# Mutating a minibinder against an SMI1/KNR4 family protein

Target, an SMI1/KNR4 family protein from Stutzerimonas nitrititolerans: MNNWKYAKNNVTEVEIKEVESLSGFLLSDELKKVLIELNNGRPKNNLFDTKKAKGRVFEKLLSINKEDSENIFKTNESLSNQLPENMLALAADPFGNYICINKDQQAFLWLHETSELEATGKTMTGLIDSLYS

Starting binder, 66 residues: MEKKLTKAEKEIIERIDGRMAEDRALRFRLTKMIKAGSGDIAELRAERKETLEIMAVLFAIKEDIE

The site is made mostly of target loops, including the P94, F95, G96 stretch and the polar pair H112 and E113, with V57, E59 and S115 contributed by strands. The binder lays two helices across it. Helix 1 runs past P94 and G96 toward H112, E113 and S115. Helix 2 covers F95, V57 and E59, and the binder's tail reaches target K5 and Y6.

All structures and outcomes here are computed predictions about the interface, not measurements. Each step mutates the running best and is compared with it.

## Step 1: M55T

Binder M55, on helix 2, packs against target F95. With threonine there, predicted affinity is lower, and the mutation is dropped.

The variant cannot be placed reliably on the target, so its contacts are unknown. Threonine is short and branches next to the backbone, so it probably loses methionine's reach to the ring and suits the helix less well.

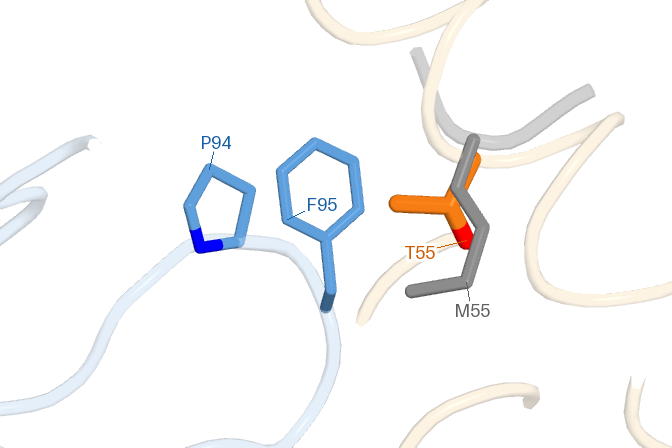
M55T beside target P94 and F95, with the old side chain in gray, the new one in orange and target residues in blue. Each close-up shows one of several predicted models, with close polar atoms joined by dashes; some don't hold up in repeat predictions, and the text doesn't count them.

## Step 2: M55F

The same methionine, resting on target F95, now becomes phenylalanine. Predicted affinity is far lower, so M55 stays.

Again the binding arrangement is uncertain. Being hydrophobic does not seem to be enough here: a flexible, unbranched methionine may mold itself to F95 in a way that a rigid ring cannot.

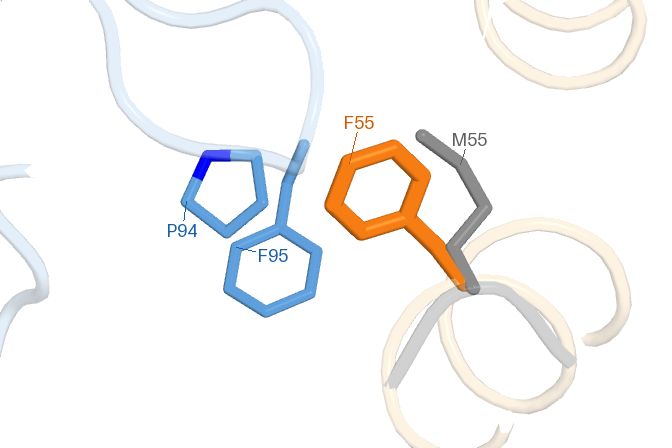
M55F near target P94 and F95, with the variant laid onto the earlier design's pose.

## Step 3: T31V

On helix 1, binder T31 hydrogen bonds to target H112 and packs against E113. Valine gives lower predicted affinity and is not kept.

There is no dependable structure of this complex to inspect. Valine has nearly threonine's shape but no hydroxyl, which suggests that a polar group is useful next to these two polar target residues.

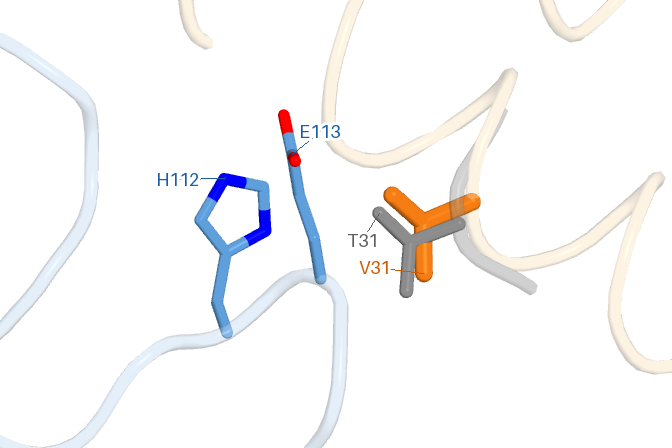
T31V with target H112 and E113.

## Step 4: R27Y

Binder R27, one turn earlier, packs on target H112, hydrogen bonds to it and forms a salt bridge with E113. Predicted affinity is much lower with tyrosine, and the arginine remains.

The prediction does not settle on a convincing pose. Tyrosine can pack and hydrogen bond, but it has no positive charge to offer E113, a likely part of the cost.

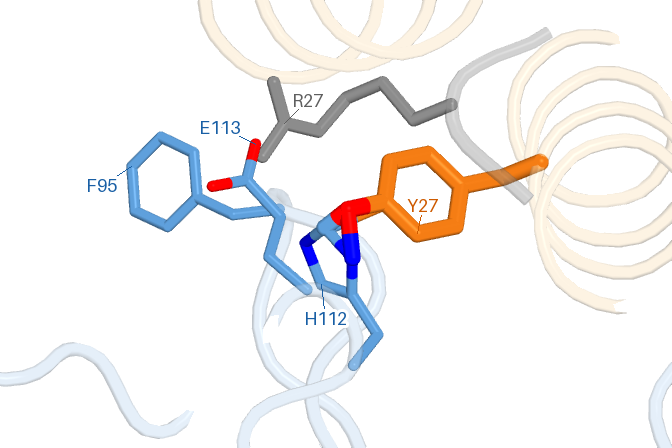
R27Y with target F95, H112 and E113.

## Step 5: F28L

Binder F28, on helix 1, only grazes target H112. The leucine variant has lower predicted affinity, leaving the starting design as the running best.

Its placement on the target is unreliable, and such a marginal original contact does not explain the loss.

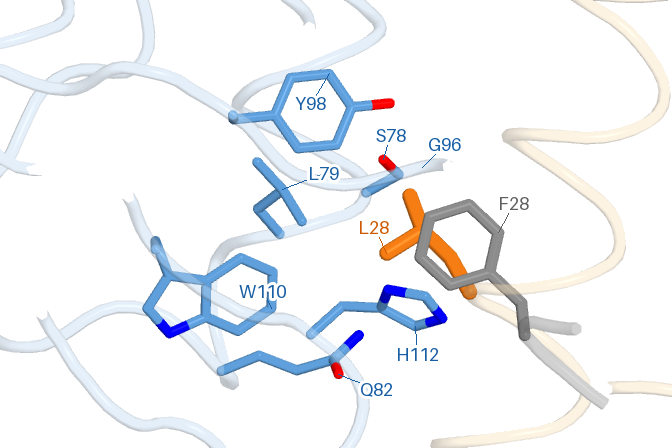
F28L among target residues including Q82, G96, Y98 and H112.

## Step 6: R27N

This time asparagine replaces the binder arginine that engages target H112 and E113. The result is far lower predicted affinity, and the mutation is discarded.

No trustworthy pose emerges. Asparagine is polar but short and neutral, so together with the tyrosine result this points to a need for reach combined with positive charge.

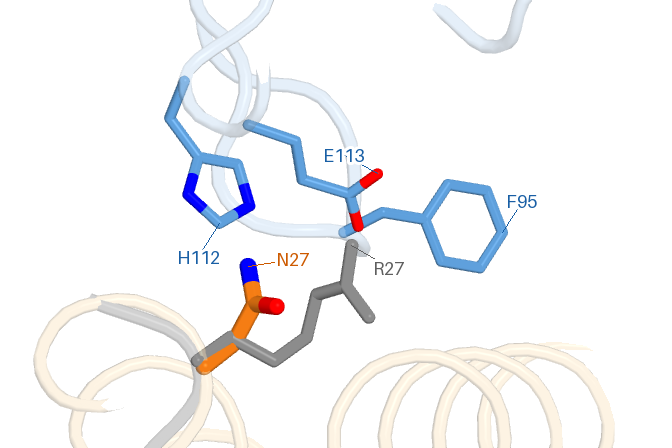
R27N near target F95, H112 and E113, with the variant laid onto the earlier design's pose.

## Step 7: R48E

From helix 2, binder R48 packs against target E113. Reversing its charge leaves predicted affinity lower, so R48 is retained.

The new contacts cannot be read with confidence. The simplest inference is repulsion, since the mutation puts one carboxylate near another.

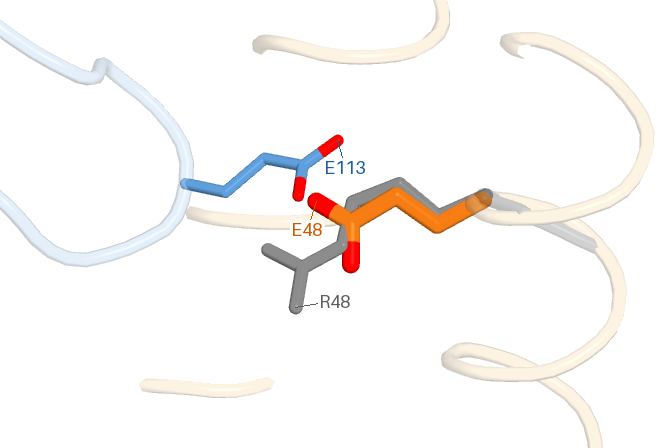
R48E near target E113, with the variant laid onto the earlier design's pose.

## Step 8: R24K

Binder R24, on helix 1, forms a salt bridge with target E70 and packs on G96. With lysine, predicted affinity is higher, and R24K becomes the running best.

K24 still packs on G96 but does not make the E70 bridge. Elsewhere, binder R48 gains a salt bridge with target E113. The slimmer lysine tip may let the helices seat better against the loops. Notice that the gain need not arise at the mutated residue itself.

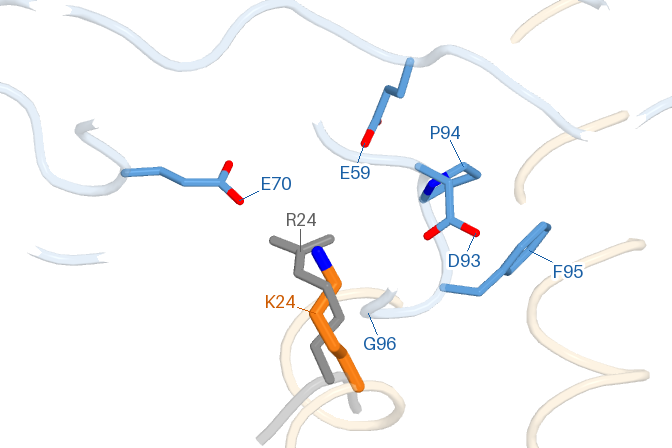
R24K with target E59, E70 and the loop from D93 to G96.

## Step 9: F28R

In the new running best, binder F28 packs against target G96 and H112. Putting arginine there makes predicted affinity far lower, and F28 stays.

R28 trades that packing for a hydrogen bond to target Y98. Binder K24 gains a salt bridge with target E59 and packing on P94, while binder R27 gains a hydrogen bond to H112. These additions do not explain the drop. Possibly a charged group is costly to bury in this spot.

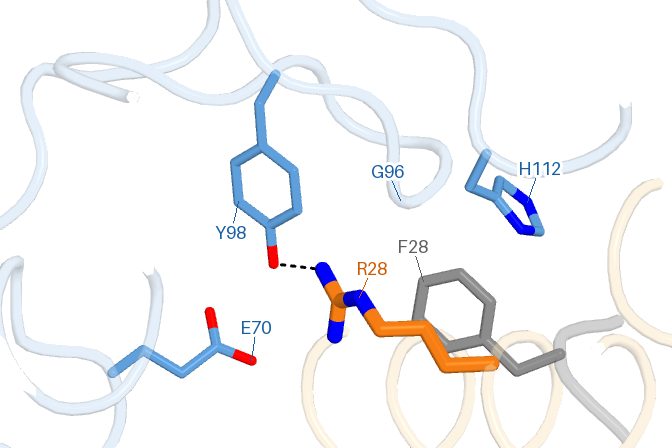
F28R with target E70, G96, Y98 and H112.

## Step 10: R27A

Binder R27 now hydrogen bonds to the backbone of target F95, packs on E113 and forms a salt bridge with it. Predicted affinity is far lower once it is trimmed to alanine, so this is not carried forward.

A27 just brushes H112. Binder T31 swaps its E113 packing for a hydrogen bond to H112, and binder L52 picks up contact with E113. Neither apparently makes up for the arginine. Tyrosine, asparagine and alanine all lack its charge, which supports the E113 salt bridge as an anchor.

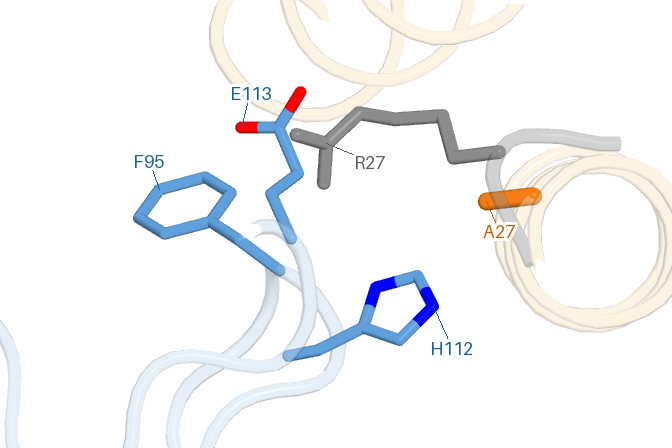
R27A with target F95, H112 and E113.

## Step 11: F59W

Binder F59, on helix 2, lies against target V57, E59 and P94. Tryptophan brings higher predicted affinity, making R24K+F59W the running best.

W59 keeps those contacts and also reaches target F95, although binder E66 loses its hydrogen bond to target Y6. The larger ring system probably covers more of this largely nonpolar patch, enough to outweigh a bond at the rim.

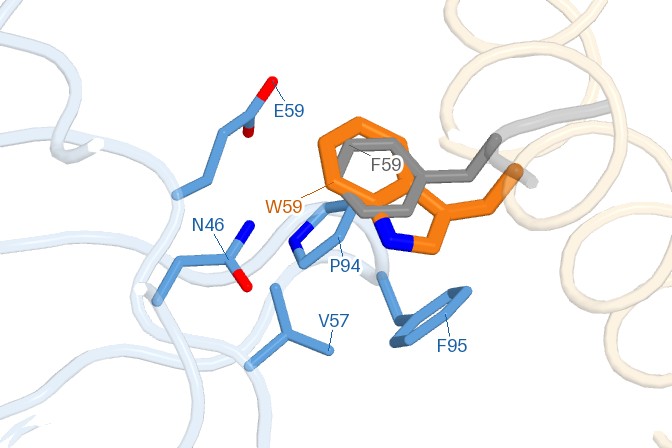
F59W with target N46, V57, E59, P94 and F95.

## Step 12: K62R

Near the end of helix 2, binder K62 sits close to target R42, another positive charge. Predicted affinity is higher with arginine, and the running best becomes R24K+F59W+K62R.

The like charges remain neighbors, but binder E66 recovers its hydrogen bond to target Y6. Arginine spreads its charge more widely and may tolerate R42 better, or it may help position the tail. The contacts do not settle which.

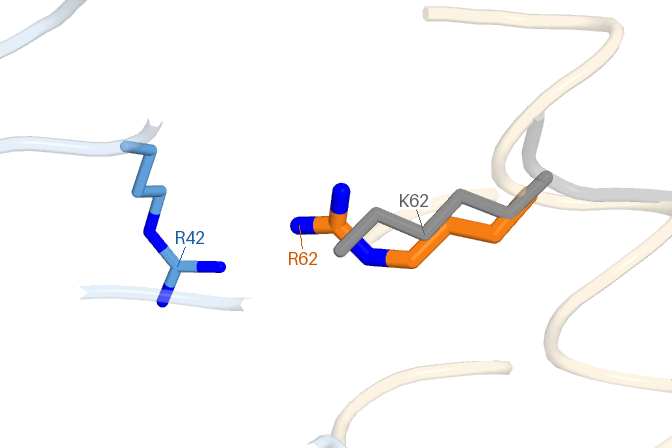
K62R with target R42.

## Step 13: L52D

Binder L52, on helix 2, packs on target F95. Aspartate yields much lower predicted affinity and is rejected.

D52 loses that packing and lies near the negative charge of target E113. Other contacts shift too. Binder R27 loses its bond to the F95 backbone, E2 leaves target K5, and K24 moves from target G96 to E59 and E70. Binder D17 gains a salt bridge with target R42. Lost hydrophobic contact plus charge repulsion plausibly unseats the interface.

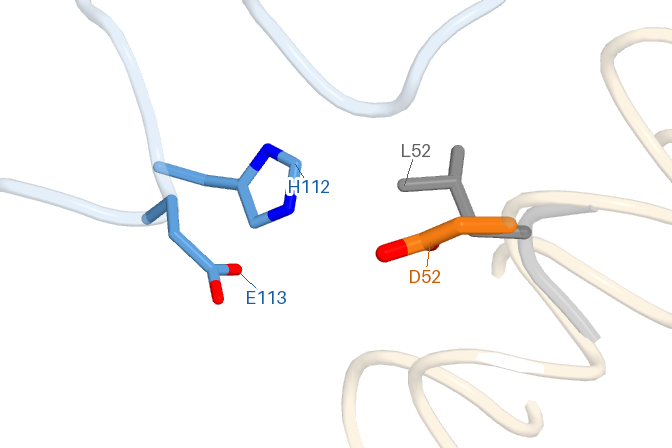
L52D near target H112 and E113, with the old binder laid onto the new pose.

## Step 14: T31S

In the running best, binder T31 packs against target E113. With serine, predicted affinity is lower, so threonine stays.

S31 hydrogen bonds to H112 but gives up the E113 packing. Valine removed the hydroxyl and serine removes the methyl, so the position seems to favor having both, though the two were tried in different backgrounds.

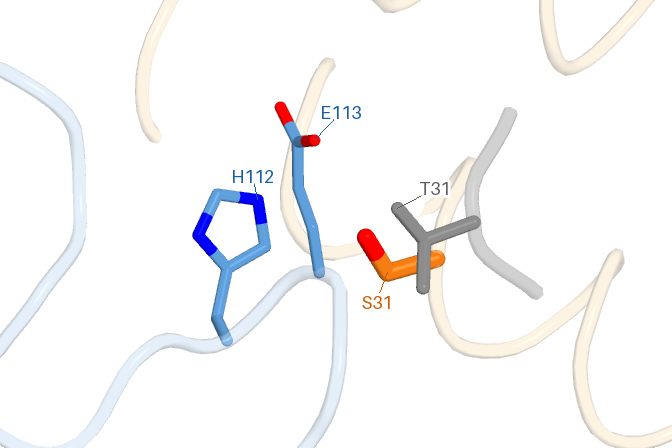
T31S with target H112 and E113.

## Step 15: F28E

Glutamate takes the place of binder F28, which rests on target G96 and H112. Predicted affinity comes out lower, and the running best is unchanged.

E28 hardly reaches H112, and binder E2 loses contact with target K5. As with arginine, the trouble may be placing a charge where it is partly shielded from water.

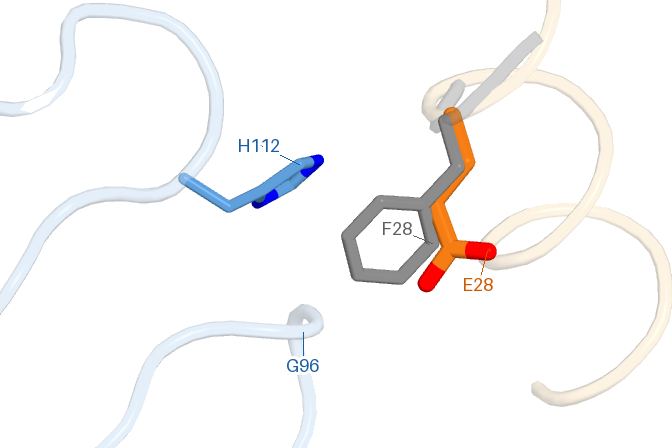
F28E with target G96 and H112.

## Step 16: F28A

Here the binder's F28 ring, packed on target G96 and H112, is cut back to alanine. Predicted affinity is about the same, and the running best keeps F28.

A28 makes only faint contact with H112. Meanwhile binder T31 gains packing on H112, and binder K24 forms a salt bridge with target E59. Either the ring contributes little or its neighbors compensate. Lost ring packing alone is therefore unlikely to explain the other substitutions here, and the leucine result remains unexplained.

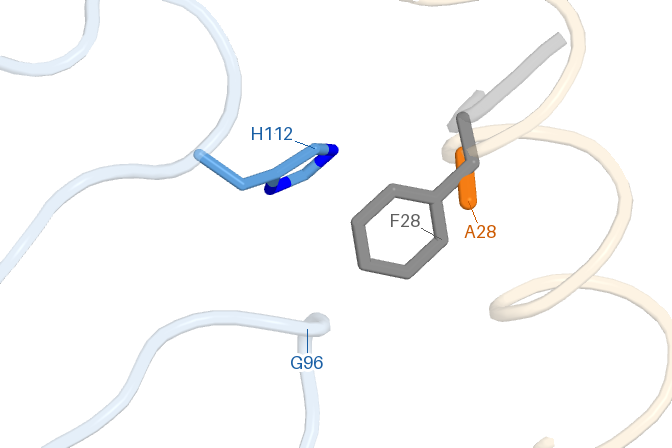
F28A with target G96 and H112.

## The best design and what the target wants

The best design is R24K+F59W+K62R, with far higher predicted affinity than the start and a confidently modelled interface.

Final sequence: MEKKLTKAEKEIIERIDGRMAEDKALRFRLTKMIKAGSGDIAELRAERKETLEIMAVLWAIREDIE

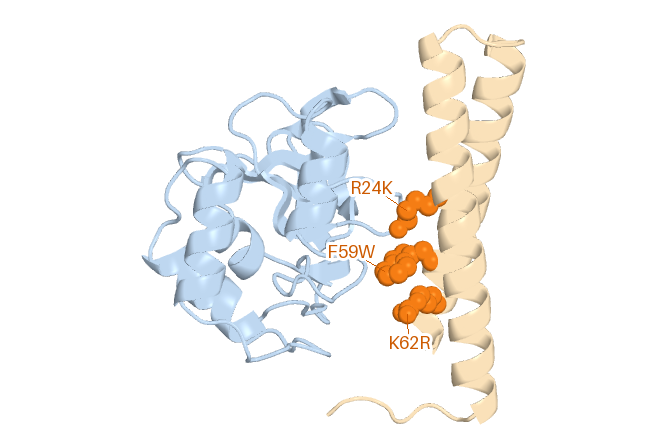
The whole final complex, target in pale blue and binder in pale orange, with side chains that differ from the start as orange spheres.

The predictions favor nonpolar cover of the right shape around target P94 and F95: leucine at binder 52, flexible methionine at 55, and tryptophan at 59, spanning V57 to F95. Binder M20 also packs here but was never varied.

Around target E113, they favor arginine at binder 27 and 48, and threonine at 31. Among the positive residues compared, lysine is preferred at binder 24, against F95 and G96, and arginine at 62, despite nearby R42. Binder 28 accepts phenylalanine or alanine. The polar contacts from binder K35, E63 and E66 to target S115, N46, K5 and Y6 were not tested by mutating those residues.

The predictions argue against replacing R27 with a neutral residue, putting acids at 48 or 52 near E113, using threonine or a rigid ring at 55, removing either the hydroxyl or the methyl at 31, and placing leucine or either charge at 28.